Scientist: Our target is a bacterial YgiT-type zinc finger domain-containing protein, and the site spans loops, strands and part of a helix.

The target sequence is: MKHEKCEYCDGVVEQAVRRVPFRYKKETIYVDNVPVRVCRRCGEIYYEAEVYKKLEKIAANRTQIKSKVTFPLADYRMADTQ

The starting minibinder, 81 residues long, is: SNFNYVLRNPDTDDEEFVQRLVDMIKEKYKANFPYELEEDPTGIKLTVRKKDVSLELRKKILRFLREKEGVEVLIVLEKRN

Structure prediction before any mutation:
Amino acid sequence: MKHEKCEYCDGVVEQAVRRVPFRYKKETIYVDNVPVRVCRRCGEIYYEAEVYKKLEKIAANRTQIKSKVTFPLADYRMADTQ
Amino acid sequence: SNFNYVLRNPDTDDEEFVQRLVDMIKEKYKANFPYELEEDPTGIKLTVRKKDVSLELRKKILRFLREKEGVEVLIVLEKRN
């Protein structure tokens, strides 16, 4: 497995698989199982160009995405229930 | 290979705003470097070639962009043509 130094902070950059948000035409999707490079020290994420172009293609065809994730939505004005 | 900073959010999809950010970086760090701007569906793509900036300057550029409110930054590694 190839190890590279972070060009930002000199930490070790390693291959990883992450769920990432991806914005396309002002709309955001989440893409799971994305191969990325991540610095162990500072957490900076680097995308290979090939990966980035695939993310663009996935986002451009978002109507074909059948999986969804849900997140609770809170309102800052909501009173503390504790 | 190049460092590409894809700047994304509704408030930074203006190419002129991104150009002003670059001007601010150049003034703050007393630097001058060539760059390219390209608008596409993902946002404004700022391209800075590795050969045109030192590692130290690249660190400063990224830190400045990360600290700017309303700016989302993705780093894409591209190979040279």

Colleague: All structures and binding outcomes here are computed predictions, not measurements. At the start, the binder's fourth strand pairs with the target backbone at Y47 and A49, while its second helix meets target E7, Y8, D10 and E44. Each round makes substitutions in the baseline, the best binder so far.

Scientist: Does binding get worse or better with R58Y+R66N?

Colleague: Worse, the prediction says. These second-helix arginines form salt bridges with target E7 and E44, which neutral replacements cannot do. That may explain the loss, but the variant has no reliable modelled placement.

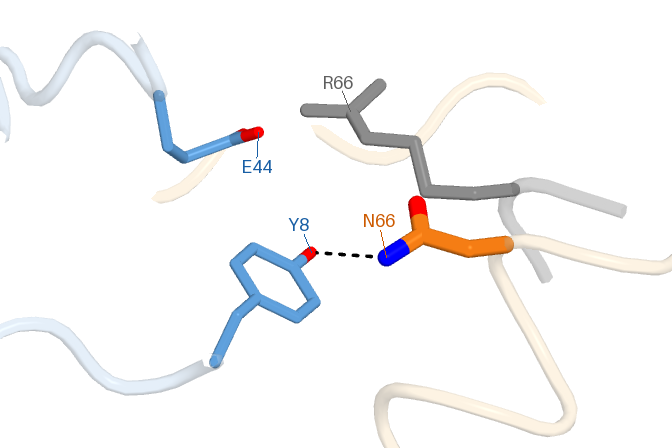
R66N beside target Y8 and E44, with the old side chain gray, the new one orange and target residues blue. Dashes in these pictures mark polar contacts in a single prediction; the text follows the consensus of the predictions, so the two can differ.

Scientist: Would you keep R8S+R58E or drop it?

Colleague: Drop it; predicted binding suffers. Binder R8, on the first strand, rests against target R23, and R58 pairs with target E7. A glutamate could repel E7, though the new pose is too uncertain to tell.

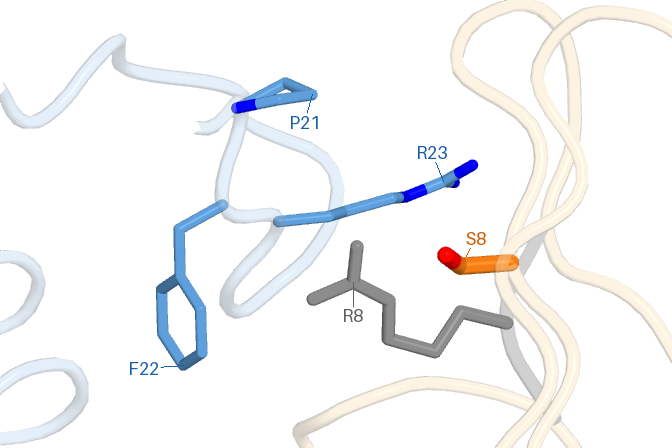
R8S with target P21, F22 and R23.

Scientist: What's the verdict on K59H?

Colleague: Neutral, with predicted binding about the same. This helix position trades contact with target E7 and a salt bridge to D10 for packing and a backbone hydrogen bond at target Y8. The exchange seems even, and K59 stays.

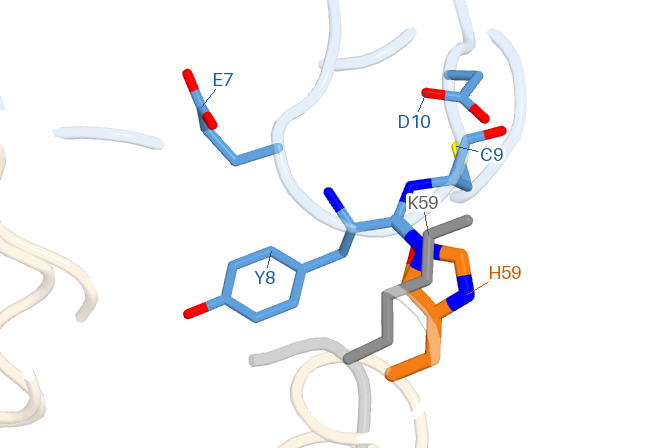
K59H beside target E7, Y8, C9 and D10.

Scientist: Is binding better or worse with R8Y+T42S?

Colleague: Better, as modelled, so this becomes the baseline. The new tyrosine still lies against target R23, perhaps usefully removing a positive charge beside it. In the binder's loop, serine gives up threonine's packing with target F22, Y24, Y52 and E56, but keeps the hydrogen bond to Y52 and adds one to R23's backbone. Either substitution could be responsible.

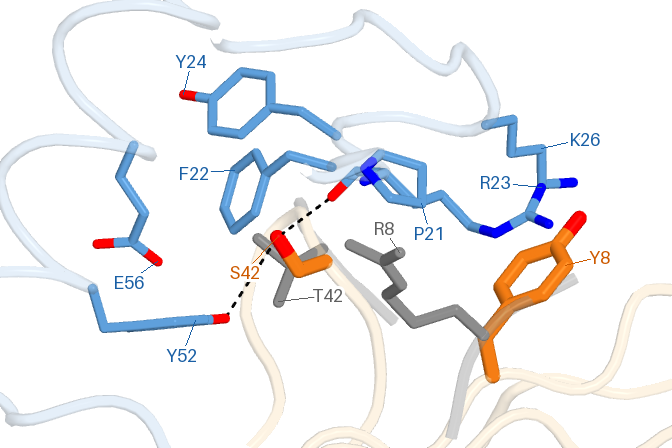
T42S and R8Y with target residues including F22, R23, Y24 and Y52.

Scientist: Keep or drop E72R+L74I?

Colleague: Either way; predicted binding hardly shifts, so the baseline stands. On the fourth strand, arginine loses E72's salt bridge to target R23, while isoleucine covers target Y47 and Y52 as leucine does.

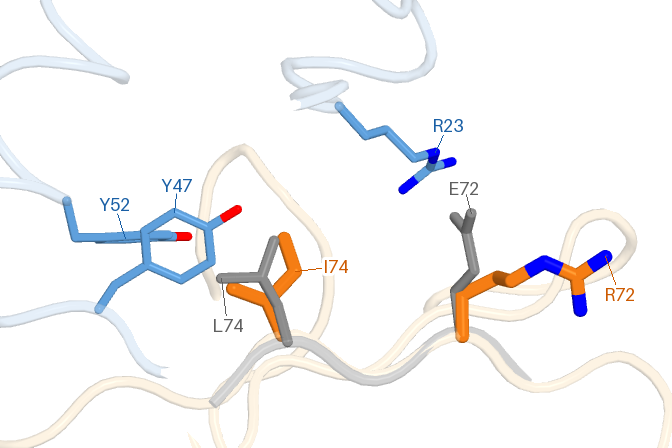
L74I and E72R with target R23, Y47 and Y52.

Scientist: How do you judge D40S+L74E?

Colleague: Favourable: predicted binding improves, and both carry forward. Serine removes a second-strand negative charge near target E56, plausibly easing repulsion. Glutamate replaces leucine's packing against target Y47 and Y52 with a hydrogen bond to Y52, while binder S42 loses its own bond to that tyrosine. Their contributions can't be separated.

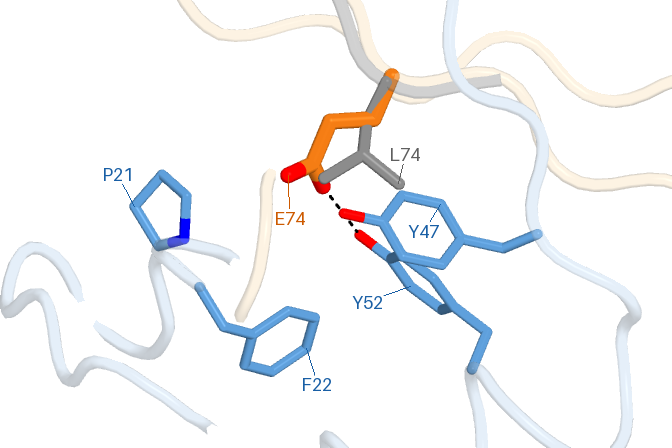
L74E with target P21, F22, Y47 and Y52.

Scientist: How does binding fare with I75Y+V76I?

Colleague: Far worse, by prediction. I76 keeps valine's contacts with target A49 and Y52. Y75 still touches target Y46 and reaches E7, but loses the backbone hydrogen bonding to target Y47. I suspect the bulky ring upsets strand pairing, although it isn't tested alone.

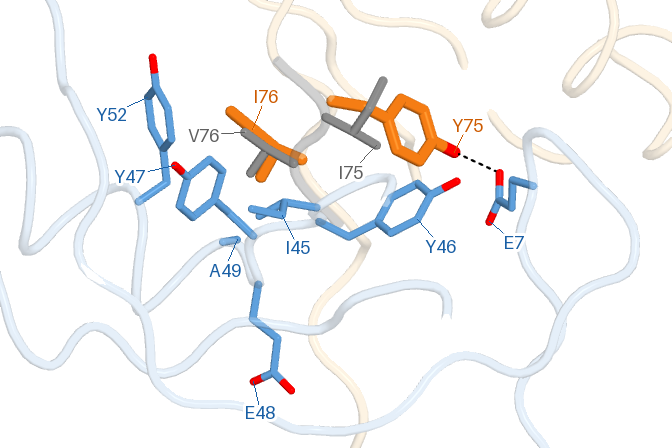
I75Y and V76I with target residues including E7, Y46, Y47 and Y52.

Scientist: Would you keep N9Q?

Colleague: It makes little difference to predicted binding, so N9 stays. Neither amide holds a lasting target contact from this first-strand position, though hydrogen bonds rearrange elsewhere.

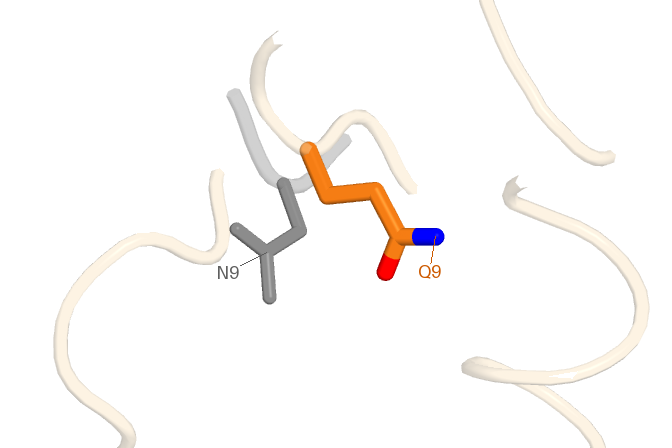
N9Q, with no target residue close enough to draw.

Scientist: What's the verdict on V6T+E78K?

Colleague: Unfavourable, with much weaker binding expected. First-strand V6 packs against target Y52, which the more polar threonine only grazes. On the fourth strand, lysine loses E78's faint contact with target A49. Poorer packing or the charge reversal could be to blame.

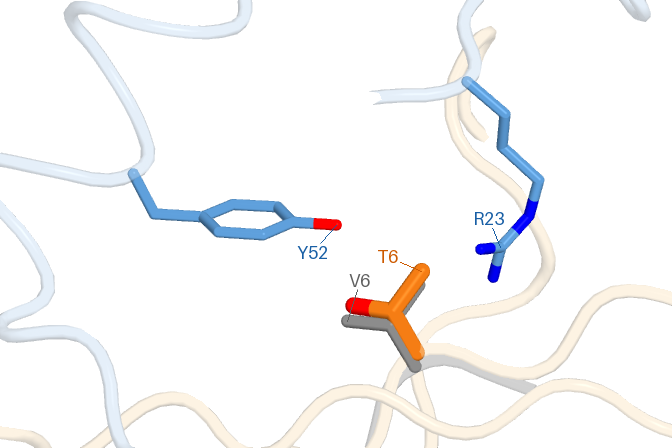
V6T with target R23 and Y52.

Scientist: Better or worse with L62I?

Colleague: Predicted to be worse. From the second helix, leucine touches target E7 and Y8, whereas isoleucine reaches only Y8. Binder E74 also loses its hydrogen bond to target Y52. Branching nearer the backbone may fit poorly here.

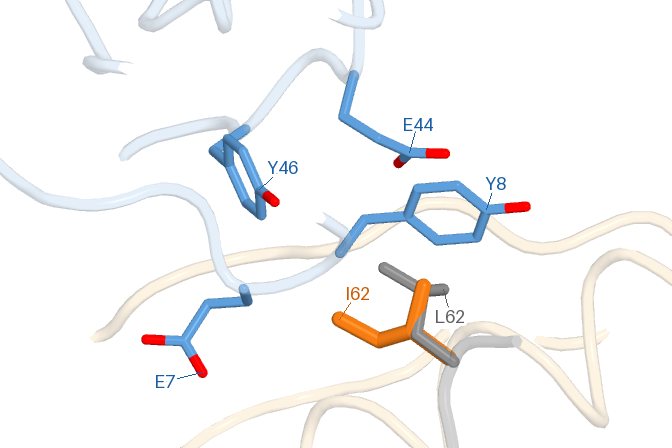
L62I with target E7, Y8, E44 and Y46.

Scientist: Would you keep P10I or drop it?

Colleague: Keep it; predicted binding improves greatly, giving a new baseline. Neither residue at this first-strand position steadily touches the target. Elsewhere, binder S1 gains target E4 and binder F3 moves from target E7 to R37 and E48, while binder V6 and Y8 lose packing. Replacing proline may free the backbone to settle differently, but direct contacts don't explain the gain.

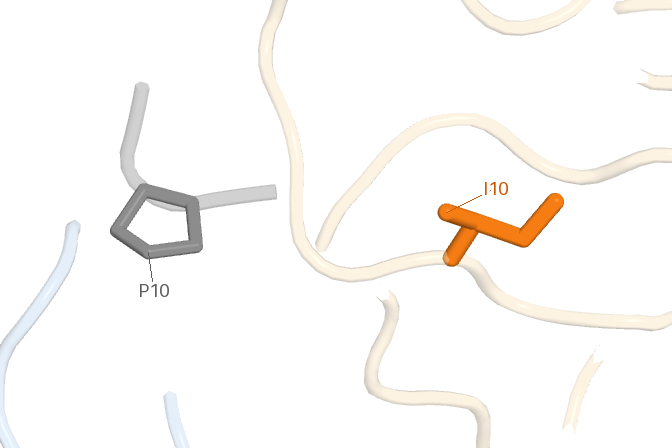
P10I, with the old binder laid onto the new pose and no target residue close enough to draw.

Scientist: Your verdict on D11S+R58F?

Colleague: Unfavourable, with weaker predicted binding. First-strand S11 still touches target R23, and F58 touches target E7, but both original salt bridges disappear. Contact alone apparently doesn't replace charge pairing.

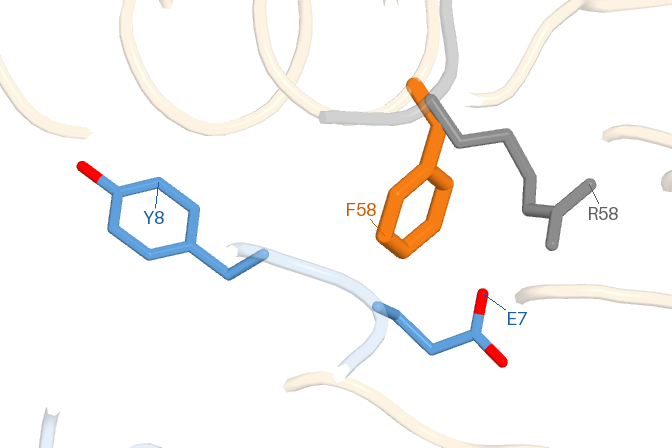
R58F beside target E7 and Y8.

Scientist: Does L62M+R66K help or hurt?

Colleague: Most likely neither, by prediction, so the baseline holds. Methionine keeps leucine's contacts and extends to target E44 and Y46. Lysine, positive like arginine, preserves the salt bridge to target E44 and the packing against target Y8.

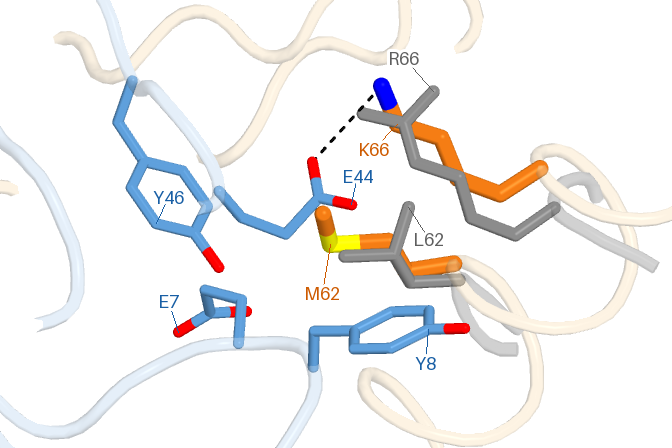
L62M and R66K with target E7, Y8, E44 and Y46.

Scientist: Keep or drop D13E+P41V?

Colleague: Either way; expected binding is similar, and neither loop substitution is adopted. D13 only brushes target K26, and glutamate finds no stable partner. Valine keeps proline's contact with target Y24 and adds E56, perhaps offsetting lost packing and backbone bonding with target K25.

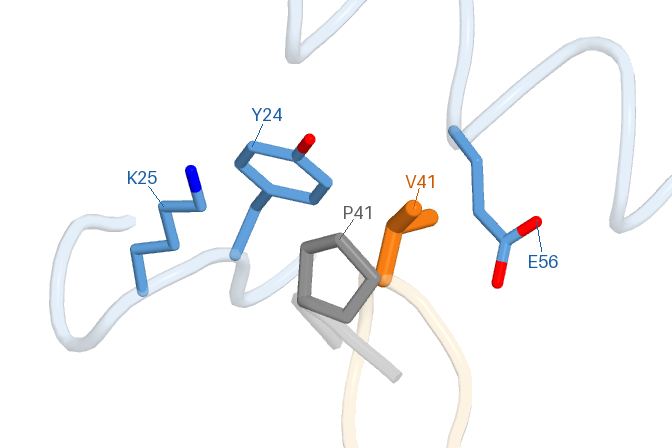
P41V with target Y24, K25 and E56.

Scientist: What's the call on R20K+E69S?

Colleague: Neutral in the prediction, leaving the baseline alone. These positions, in the first helix and a loop, have no persistent target contact before or after.

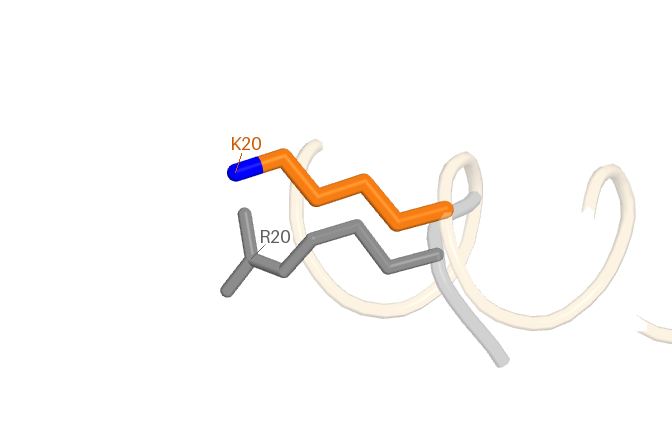
R20K, with no target residue near enough to show.

Scientist: Is L62M alone better or worse?

Colleague: Neither, as computed, so L62 stays. Methionine again keeps target E7 and Y8 and adds E44 and Y46. Given isoleucine's result, holding the first pair may matter more than reaching further.

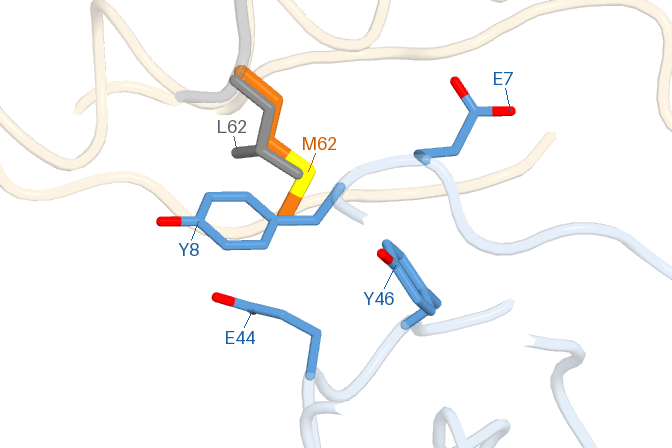
L62M with target E7, Y8, E44 and Y46.

Scientist: Would you keep V6L+K45F?

Colleague: Predicted binding barely moves, so the baseline remains. Leucine rests against target E7, which V6 now only skims. On the third strand, phenylalanine keeps K45's contact with target Y52 but forfeits its salt bridge to E56. Binder P41 and S42 gain contacts there, possibly compensating.

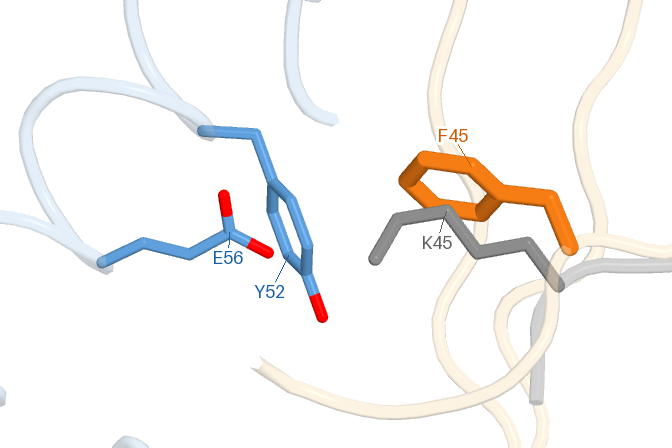
K45F with target Y52 and E56.

Scientist: Which design is best overall?

Colleague: The one carrying R8Y+P10I+D40S+T42S+L74E. Its predicted binding is far better than the starting design's, and its interface is confidently modelled.

Its sequence is: SNFNYVLYNIDTDDEEFVQRLVDMIKEKYKANFPYELEESPSGIKLTVRKKDVSLELRKKILRFLREKEGVEVEIVLEKRN

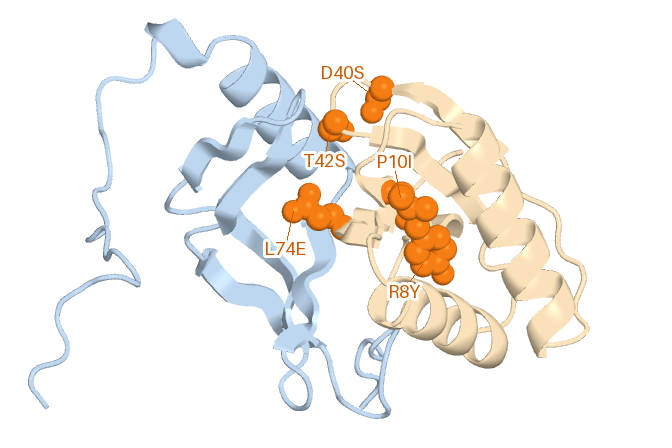
The whole final complex, with the target pale blue, the binder pale orange and side chains that differ from the start as orange spheres.

Scientist: So what does this target want from a binder?

Colleague: The predictions favour a hydrophobic strand, binder I75, V76 and L77, that pairs with the backbone of target Y47 and A49 and packs against Y46 and Y52. They also favour positive helix residues at binder 58 and 66, facing target E7 and E44, with leucine or methionine at 62 against target E7 and Y8. Binder 59 accepts lysine or histidine, and acidic D11 complements target R23.

The largest predicted gain comes from isoleucine replacing proline at binder 10. The others come in pairs: tyrosine at 8 with a small hydrogen-bonding serine at 42, and a neutral serine at 40 with a glutamate at 74 that bonds to target Y52.

The predictions argue against isoleucine at binder 62. On the evidence of paired substitutions, they also discourage removing R58's charge, enlarging 75 and 76 together, and combining a polar residue at 6 with a positive one at 78.